# Reading a nanobody interface with an anti-sigma factor antagonist

The starting design is a nanobody that sits against a largely helical face of a bacterial anti-sigma factor antagonist, using its framework as well as its CDR loops. All structures and outcomes here are computed, and none has been checked by experiment.

Target sequence: MTVETKENGNEITIKPVGRLDTTTAPQLEIQINAVLEKAEQLILDFEELEYLSSAGLRVLLSAHKAFMKKGSGKMLICHVNETIYEVFEVTGFLDILNIE

Starting nanobody: QVQLQESGGGLVQAGESLRLSCAASGGTFSDYYMGWFRQAPGKEREFVASISGDGSKIYAMDFVKGRFTISRDNSKNTLYLQMNSLKPEDTAVYYCAARERRGLYDAGDRKAYWGQGTQVTVSS

The predicted pose of the binder on its target:
């Protein structure tokens, strides 16, 4: 997995490429934590994400809770393909995460 | 409209097994992704596992990997959770849920239907 990051002021876009699984999820977690304090909006752009495991879901939930605990900023997930959307739908994470 | 009724919970010793059942009525059972969720006291409800309408796709969280097996019998409109090697941390109320899969571009209602829950208590 590769991770592309773009900053525009307090708006940060992180674009993971490939697979978000047990071996790669920690890399995304590190990138999110690195920007947590300064981000008013974190955009996770899933356009090139092909796979999402339970380890990846745990990272996404943890990041969501971290923004809620911080009390400022928000995390948005966008460009989710049909395969990834099915994971969010059947796990109930559509009710928790901000997905466009 | 689907109604769900869980059964099979109880008190067991660590290392033992339980099989949960969820009987569904109303609607067409095979149209639904069926899932198990659990909620321990003082914690948020968490996803355990789900299975597609025809049984071909299974999603399960890592914390139950190798210990819990989700299955369904569409001829009996019943969802199952076989729980092996139970641990005290598995103690929770277990809920059955049914969801229609709508897909990314379908604007329809995505409401989930829930059972009342069945208590599983695992003592050390």
């Amino acid at each position: 997995m590769t991770v592309e990051t773009k900053e525009n002021g307090n708006e940060i876009t992180i674009k993971p490429v490939g697979r978000l699984d047990t071996t790669t999820a920690p890399q995304l977690e590190i990138q999110i934590n690195a920007v947590l304090e300064k981000a008013e909006q974190l955009i996770l752009d899933f356009e090139e994400l092909e796979y999402l495991s339970s380890a990846g879901l745990r990272v996404l939930l943890s990041a969501h809770k971290a923004f809620m605990k911080k009390g400022s900023g928000k995390m948005l997930i966008c460009h989710v393909n049909e395969t990834i959307y099915e994971v969010f739908e059947v796990t109930g994470f559509l009710d928790i995460l901000n997905i466009e | 409209q689907v109604q769900l009724q869980e059964s099979g919970g109880g008190l067991v010793q660590a290392g033992e097994s339980l099989r949960l059942s969820c009987a569904a009525s109303g609607g067409t059972f095979s149209d639904y992704y069926m899932g198990w969720f659990r909620q321990a006291p003082g914690k948020e409800r968490e996803f355990v596992a789900s299975i597609s309408g025809d049984g071909s796709k299974i999603y399960a969280m890592d914390f139950v990997k190798g210990r819990f097996t989700i299955s369904r019998d569409n001829s009996k409109n019943t969802l199952y959770l076989q729980m092996n090697s139970l641990k005290p941390e598995d103690t929770a109320v277990y809920y059955c849920a049914a969801r229609e899969r709508r897909g990314l571009y379908d604007a329809g209602d995505r409401k989930a239907y829930w059972g009342q829950g069945t208590q599983v208590t695992v003592s050390s």

Numbering runs sequentially along each chain, without an antibody scheme. One target helix presents the acidic E82, E86 and E89 beside the less polar Y85, V87, V90 and T91. The binder meets the acids with K57, R101 and R110, covers target V90 with Y33 and Y59, and rests its framework residues F37 and F47 on target T91.

## The loops around the acidic helix

The first candidate combines Y33→A in CDR1, Y59→A in CDR2 and R102→Q in CDR3. Both tyrosines hydrogen-bond to target E86 and lie against V90, while the backbone of R102 bonds to target E89. The variant is predicted to associate less readily than its parent, the best design so far. It has no reliable pose. Losing the aromatic rings plausibly costs packing, but their effect cannot be separated from that of R102→Q.

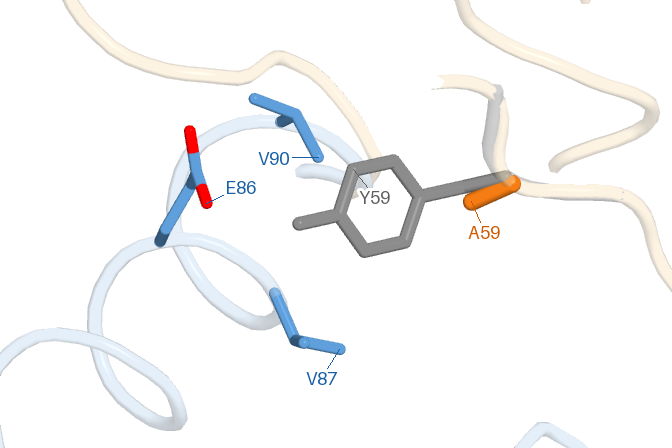
Y59→A laid onto the parent's pose, with the old side chain gray, the new one orange, and target E86, V87 and V90 blue. Throughout, dashed lines are the polar contacts of just the one model drawn; the text counts only contacts that most of the models share.

Next come Y33→W, R101→F and L104→R. In the parent, Y33 contacts target E86 and V90, R101 forms salt bridges with target E82 and E86, and L104 leans on target Y85. In the model, this variant looks like a better binder, and it becomes the parent. W33 keeps the tyrosine's packing partners, F101 lies across target E86 and E89, and R104 stays on target Y85 while bonding to the backbone of V80. Binder G103 gains a backbone hydrogen bond to target E89. Broad rings may cover this helix well enough to offset the lost salt bridges, though no single mutation can take the credit.

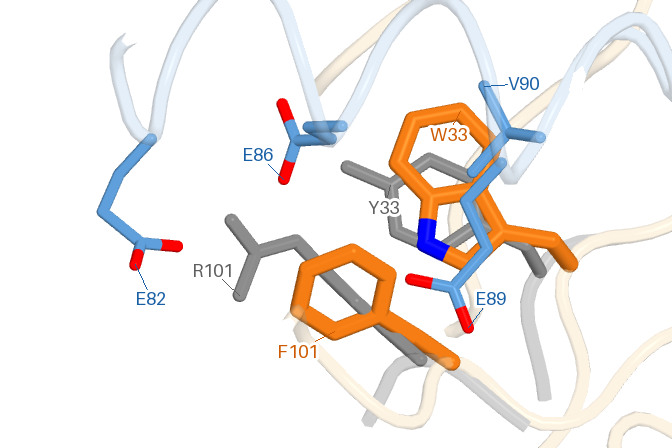
R101→F and Y33→W beside target E82, E86, E89 and V90.

Y59→R replaces a ring that hydrogen-bonds to target E86 and covers V87 and V90. It would seem to leave predicted affinity much lower, and no dependable pose emerges. Although arginine could pair with a nearby acid, it probably makes a poor cover for the valines.

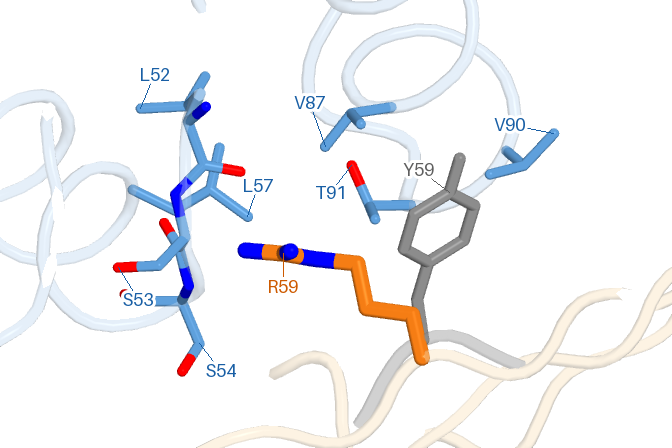
Y59→R laid onto the parent's pose, among target L52, S53, S54, L57, V87, V90 and T91.

## Along CDR3

F101→L, R102→I and G103→L make a stretch of the loop aliphatic. The parent's F101 rests on target E86 and E89, and its next two residues bond to that same E89 through their backbones. The variant is expected to associate less readily than the parent. Its placement is uncertain; the loss of the ring or a change in loop shape could be responsible.

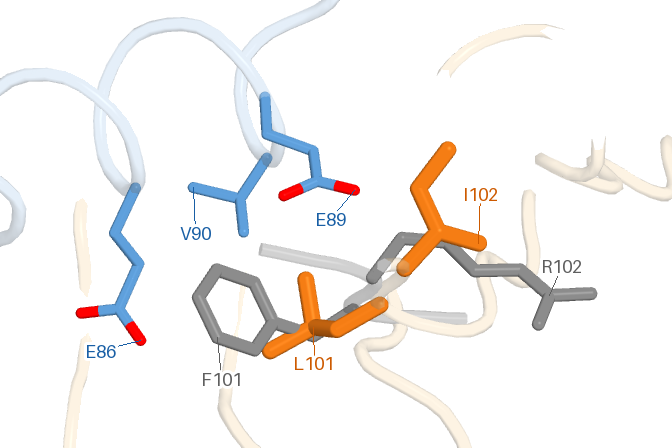
F101→L and R102→I with target E86, E89 and V90.

Y105→T shrinks a residue that only grazes target E82. In the prediction, the variant looks like neither a better nor a worse binder, so the parent stays. The threonine makes no lasting contact, which suggests that the ring contributes little to the interface.

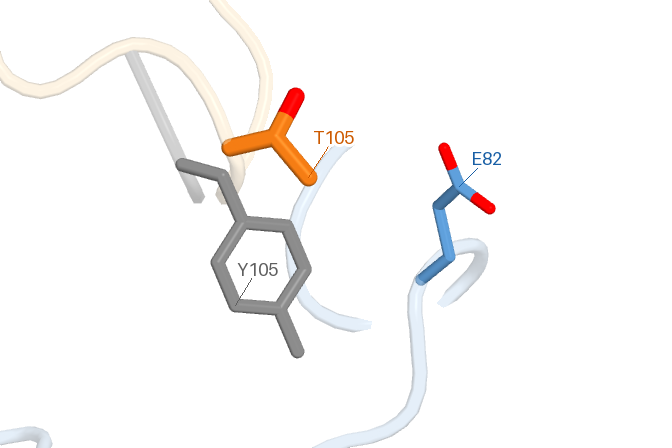
Y105→T near target E82.

Another candidate joins K57→P in CDR2 to R102→K and Y105→R. K57 forms a salt bridge with target E86, the R102 backbone bonds to target E89, and Y105 brushes target E82. Together the mutations appear to leave computed affinity much lower. No trustworthy pose is available. Proline removes a charge and restricts the backbone, but the other substitutions may matter as much.

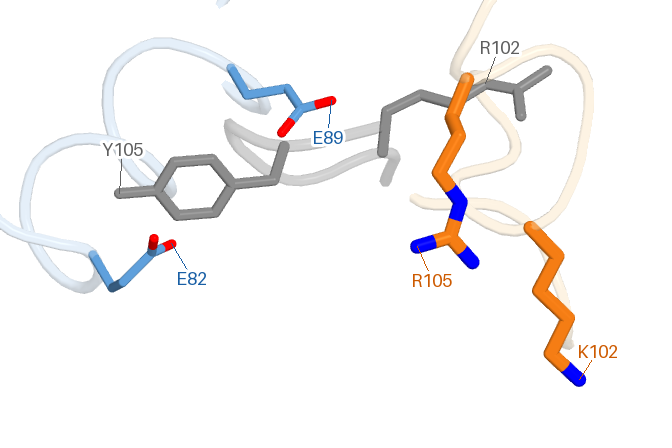
R102→K and Y105→R laid onto the parent's pose, with target E82 and E89.

R99→S, R104→H and R110→M exchange three arginines. R99 pairs with target D95, R110 pairs with target E89, and R104 contacts target V80 and Y85. This variant is predicted to associate far less readily than the parent and cannot be placed with confidence. Stripping so much positive charge from a loop facing an acidic surface is a likely cause, although each mutation's share is unknown.

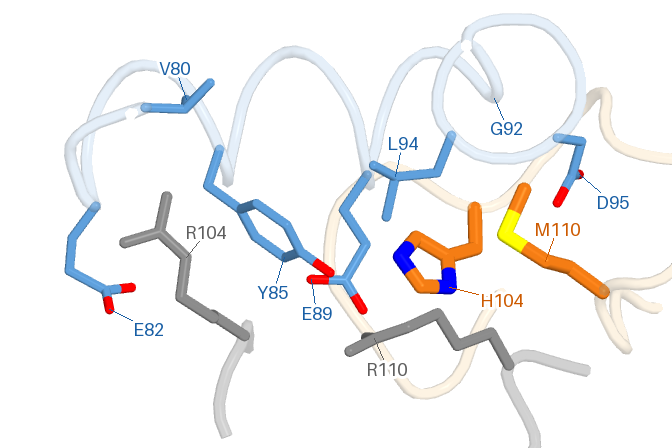
R104→H and R110→M laid onto the parent's pose, with target V80, E82, Y85, E89, G92, L94 and D95.

G103→A adds just a methyl group to a residue whose backbone bonds to target E89. The modelled variant looks like a worse binder than the parent. With no settled pose, the reason is an inference: glycine permits tight approaches and backbone angles that alanine disfavors, and this loop may need them.

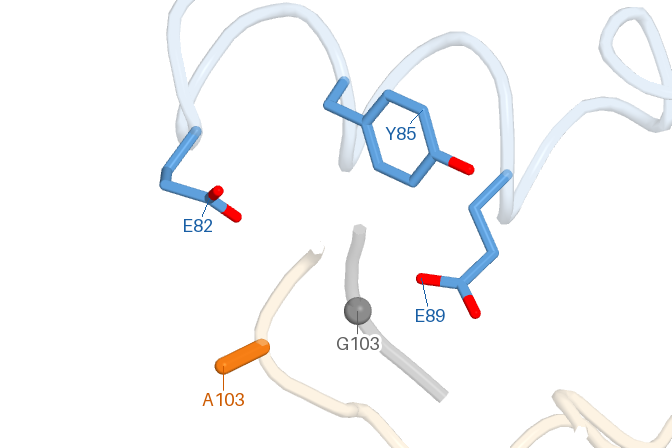
G103→A beside target E82, Y85 and E89.

R99→T changes only the arginine that pairs with target D95. It would seem to leave predicted affinity lower. The new contacts are uncertain, but a short, neutral side chain cannot form a salt bridge, so reach, charge or both may matter here.

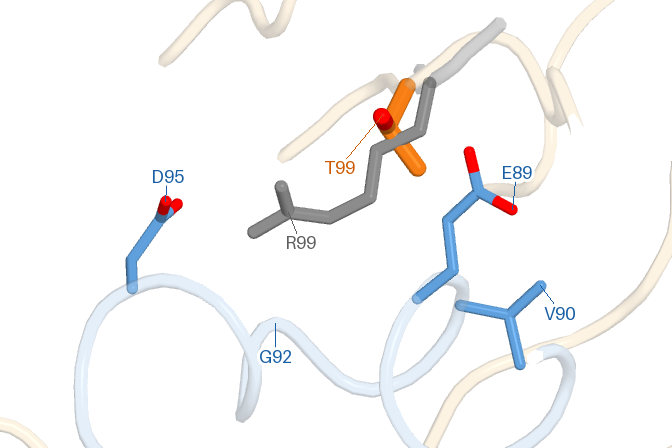
R99→T with target E89, V90, G92 and D95.

R99→Y then appears with E100→T and G103→Y. In the parent, R99 reaches target D95, while E100 skims the target's E89 and binder G103 bonds to it. The variant is computed to associate less readily. Y99 and T100 make only glancing contact and Y103 makes none that persists, although R104 gains packing against target E82. The lost salt bridge and backbone bond probably outweigh that gain.

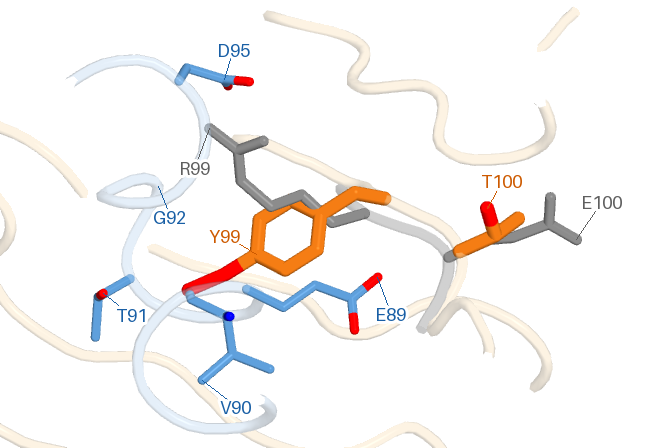
R99→Y and E100→T with target E89, V90, T91, G92 and D95.

Y105→M revisits the tyrosine at the fringe of target E82. As modelled, it looks like neither a better nor a worse binder, and it is not carried forward. Methionine finds no stable partner. Elsewhere, binder D62 gains a salt bridge to target R58 while binder E44 loses its bridge to target K65. As with threonine, the result suggests that the ring is dispensable.

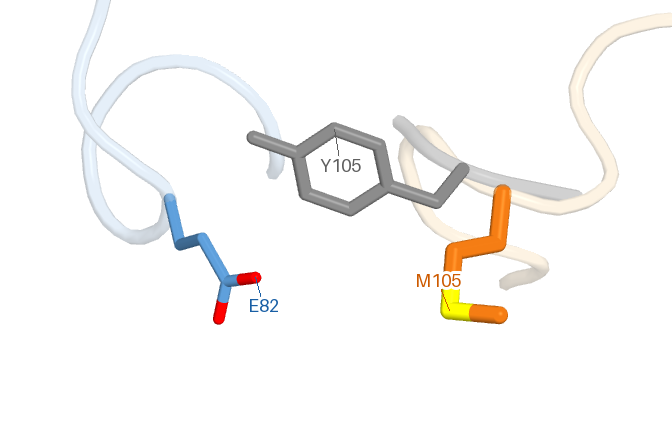
Y105→M near target E82.

## Around the target's V87, E89 and V90

S50→V alters a CDR2 serine that scarcely reaches target V90. It appears to leave predicted affinity higher, and this candidate becomes the parent. The new valine sits against target V90, and binder F101 now does too. Binder F47 gains contact with target F93, and the backbone of binder A60 bonds to target S54, although the bridge from binder E44 to target K65 is lost. Replacing a hydroxyl with nonpolar bulk probably fills a gap beside the target's valine.

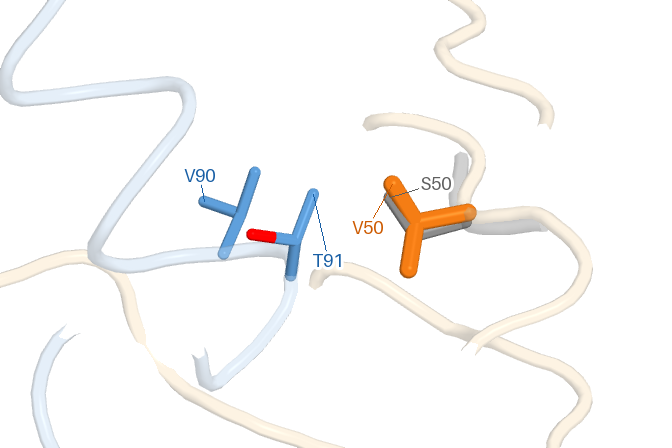
S50→V beside target V90 and T91.

Y59→P removes the tyrosine that bonds to target E86 and lies over V87 and V90. The variant is expected to associate far less readily than the new parent, and the model finds no convincing pose. Proline offers neither the aromatic surface nor the hydroxyl, and it may also distort the binder's strand.

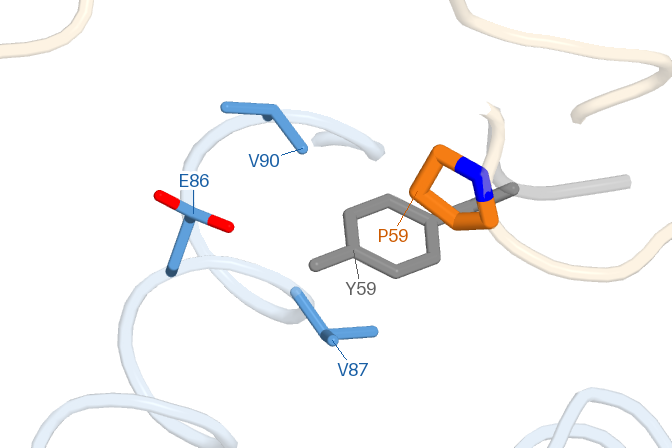
Y59→P laid onto the parent's pose, with target E86, V87 and V90.

R102→N changes a residue that holds target E89 through its backbone. In the prediction, it looks like a much worse binder than the parent. N102 has no persistent contact, and binder W33, K57 and Y59 all lose interactions with target E86, despite new packing on target S53 and V90. A backbone bond alone does not explain why the side chain matters; arginine may support the loop's shape or its attraction to the acidic helix.

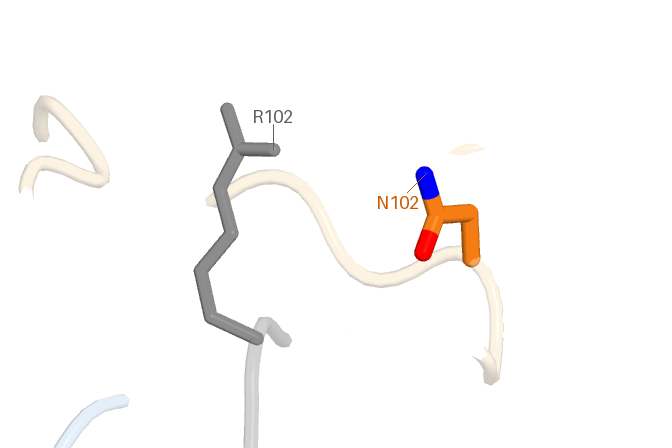
R102→N with the parent laid onto the variant's pose and no target residue near enough to draw.

R99→K keeps the charge of a residue that, in the current parent, bonds to the backbone of target E89. It would seem to leave computed affinity higher, and it is carried forward. K99 lies against target V90 and bonds to its backbone. Target E86 gains a hydrogen bond from binder W33 and loses its links to binder K57 and Y59, and that tyrosine leaves target V90 for L52 and S53. Given the threonine result, the position seems to favor a long, positive side chain, with lysine's smaller tip perhaps fitting more closely.

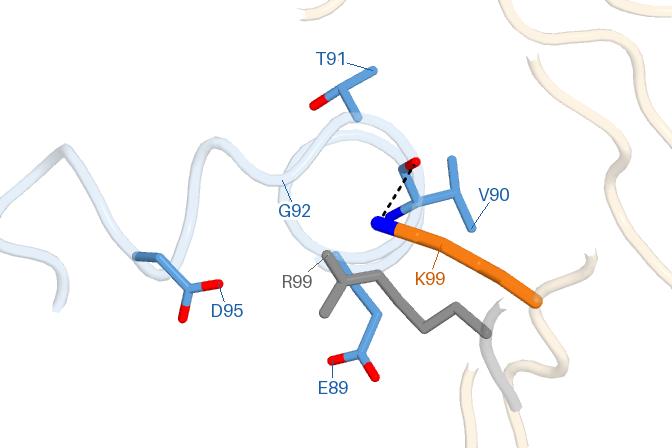
R99→K with target E89, V90, T91, G92 and D95.

Y59→I replaces a tyrosine that now bonds to the backbone of target L52 and rests on S53, L57 and V87. The variant is predicted to associate less readily than the parent. I59 touches target V87 and T91 but lacks the hydrogen bond, and binder K99 loses its bond to target V90. Hydrophobicity alone apparently cannot replace tyrosine's reach, flat ring and hydroxyl.

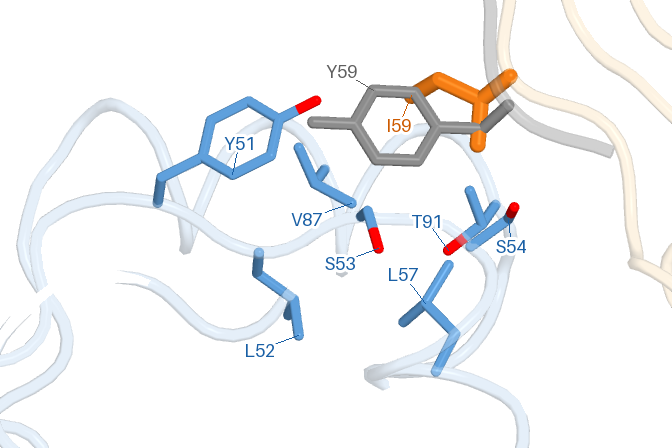
Y59→I among target Y51, L52, S53, S54, L57, V87 and T91.

## The interface as a whole

The best design carries Y33→W, S50→V, R99→K, R101→F and L104→R. It is predicted to bind far better than the starting design, with moderate confidence in the modelled interface.

Final nanobody: QVQLQESGGGLVQAGESLRLSCAASGGTFSDYWMGWFRQAPGKEREFVAVISGDGSKIYAMDFVKGRFTISRDNSKNTLYLQMNSLKPEDTAVYYCAAKEFRGRYDAGDRKAYWGQGTQVTVSS

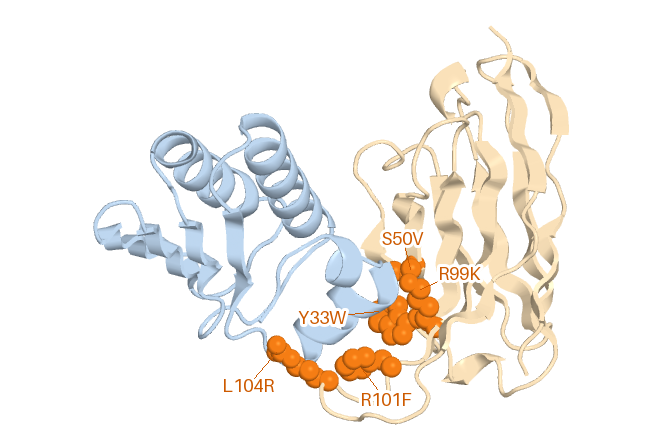
The whole final complex, with the target pale blue, the binder pale orange and the side chains that differ from the start as orange spheres.

The predictions favor a binder that surrounds target V90 closely, with W33, V50 and the long side chain of K99, while framework F37 and F47 cover target T91. Valine at binder position 50 and lysine at 99 each have the support of a single mutation. So does keeping tyrosine at 59, where arginine, proline and isoleucine all fare worse.

Along the acidic helix, the favored binder mixes rings with positive charge: F101 lies across the helix, R104 rests on target Y85 and bonds to nearby target backbone, and R110 pairs with target E89. The evidence for these residues, as for W33, comes from combined mutations and is less certain.

The predictions also favor keeping binder R102 and G103, perhaps for the shape of CDR3, whereas position 105 tolerates threonine or methionine. They argue against removing the ring at 59, adding bulk at 103 and stripping positive charge from CDR3.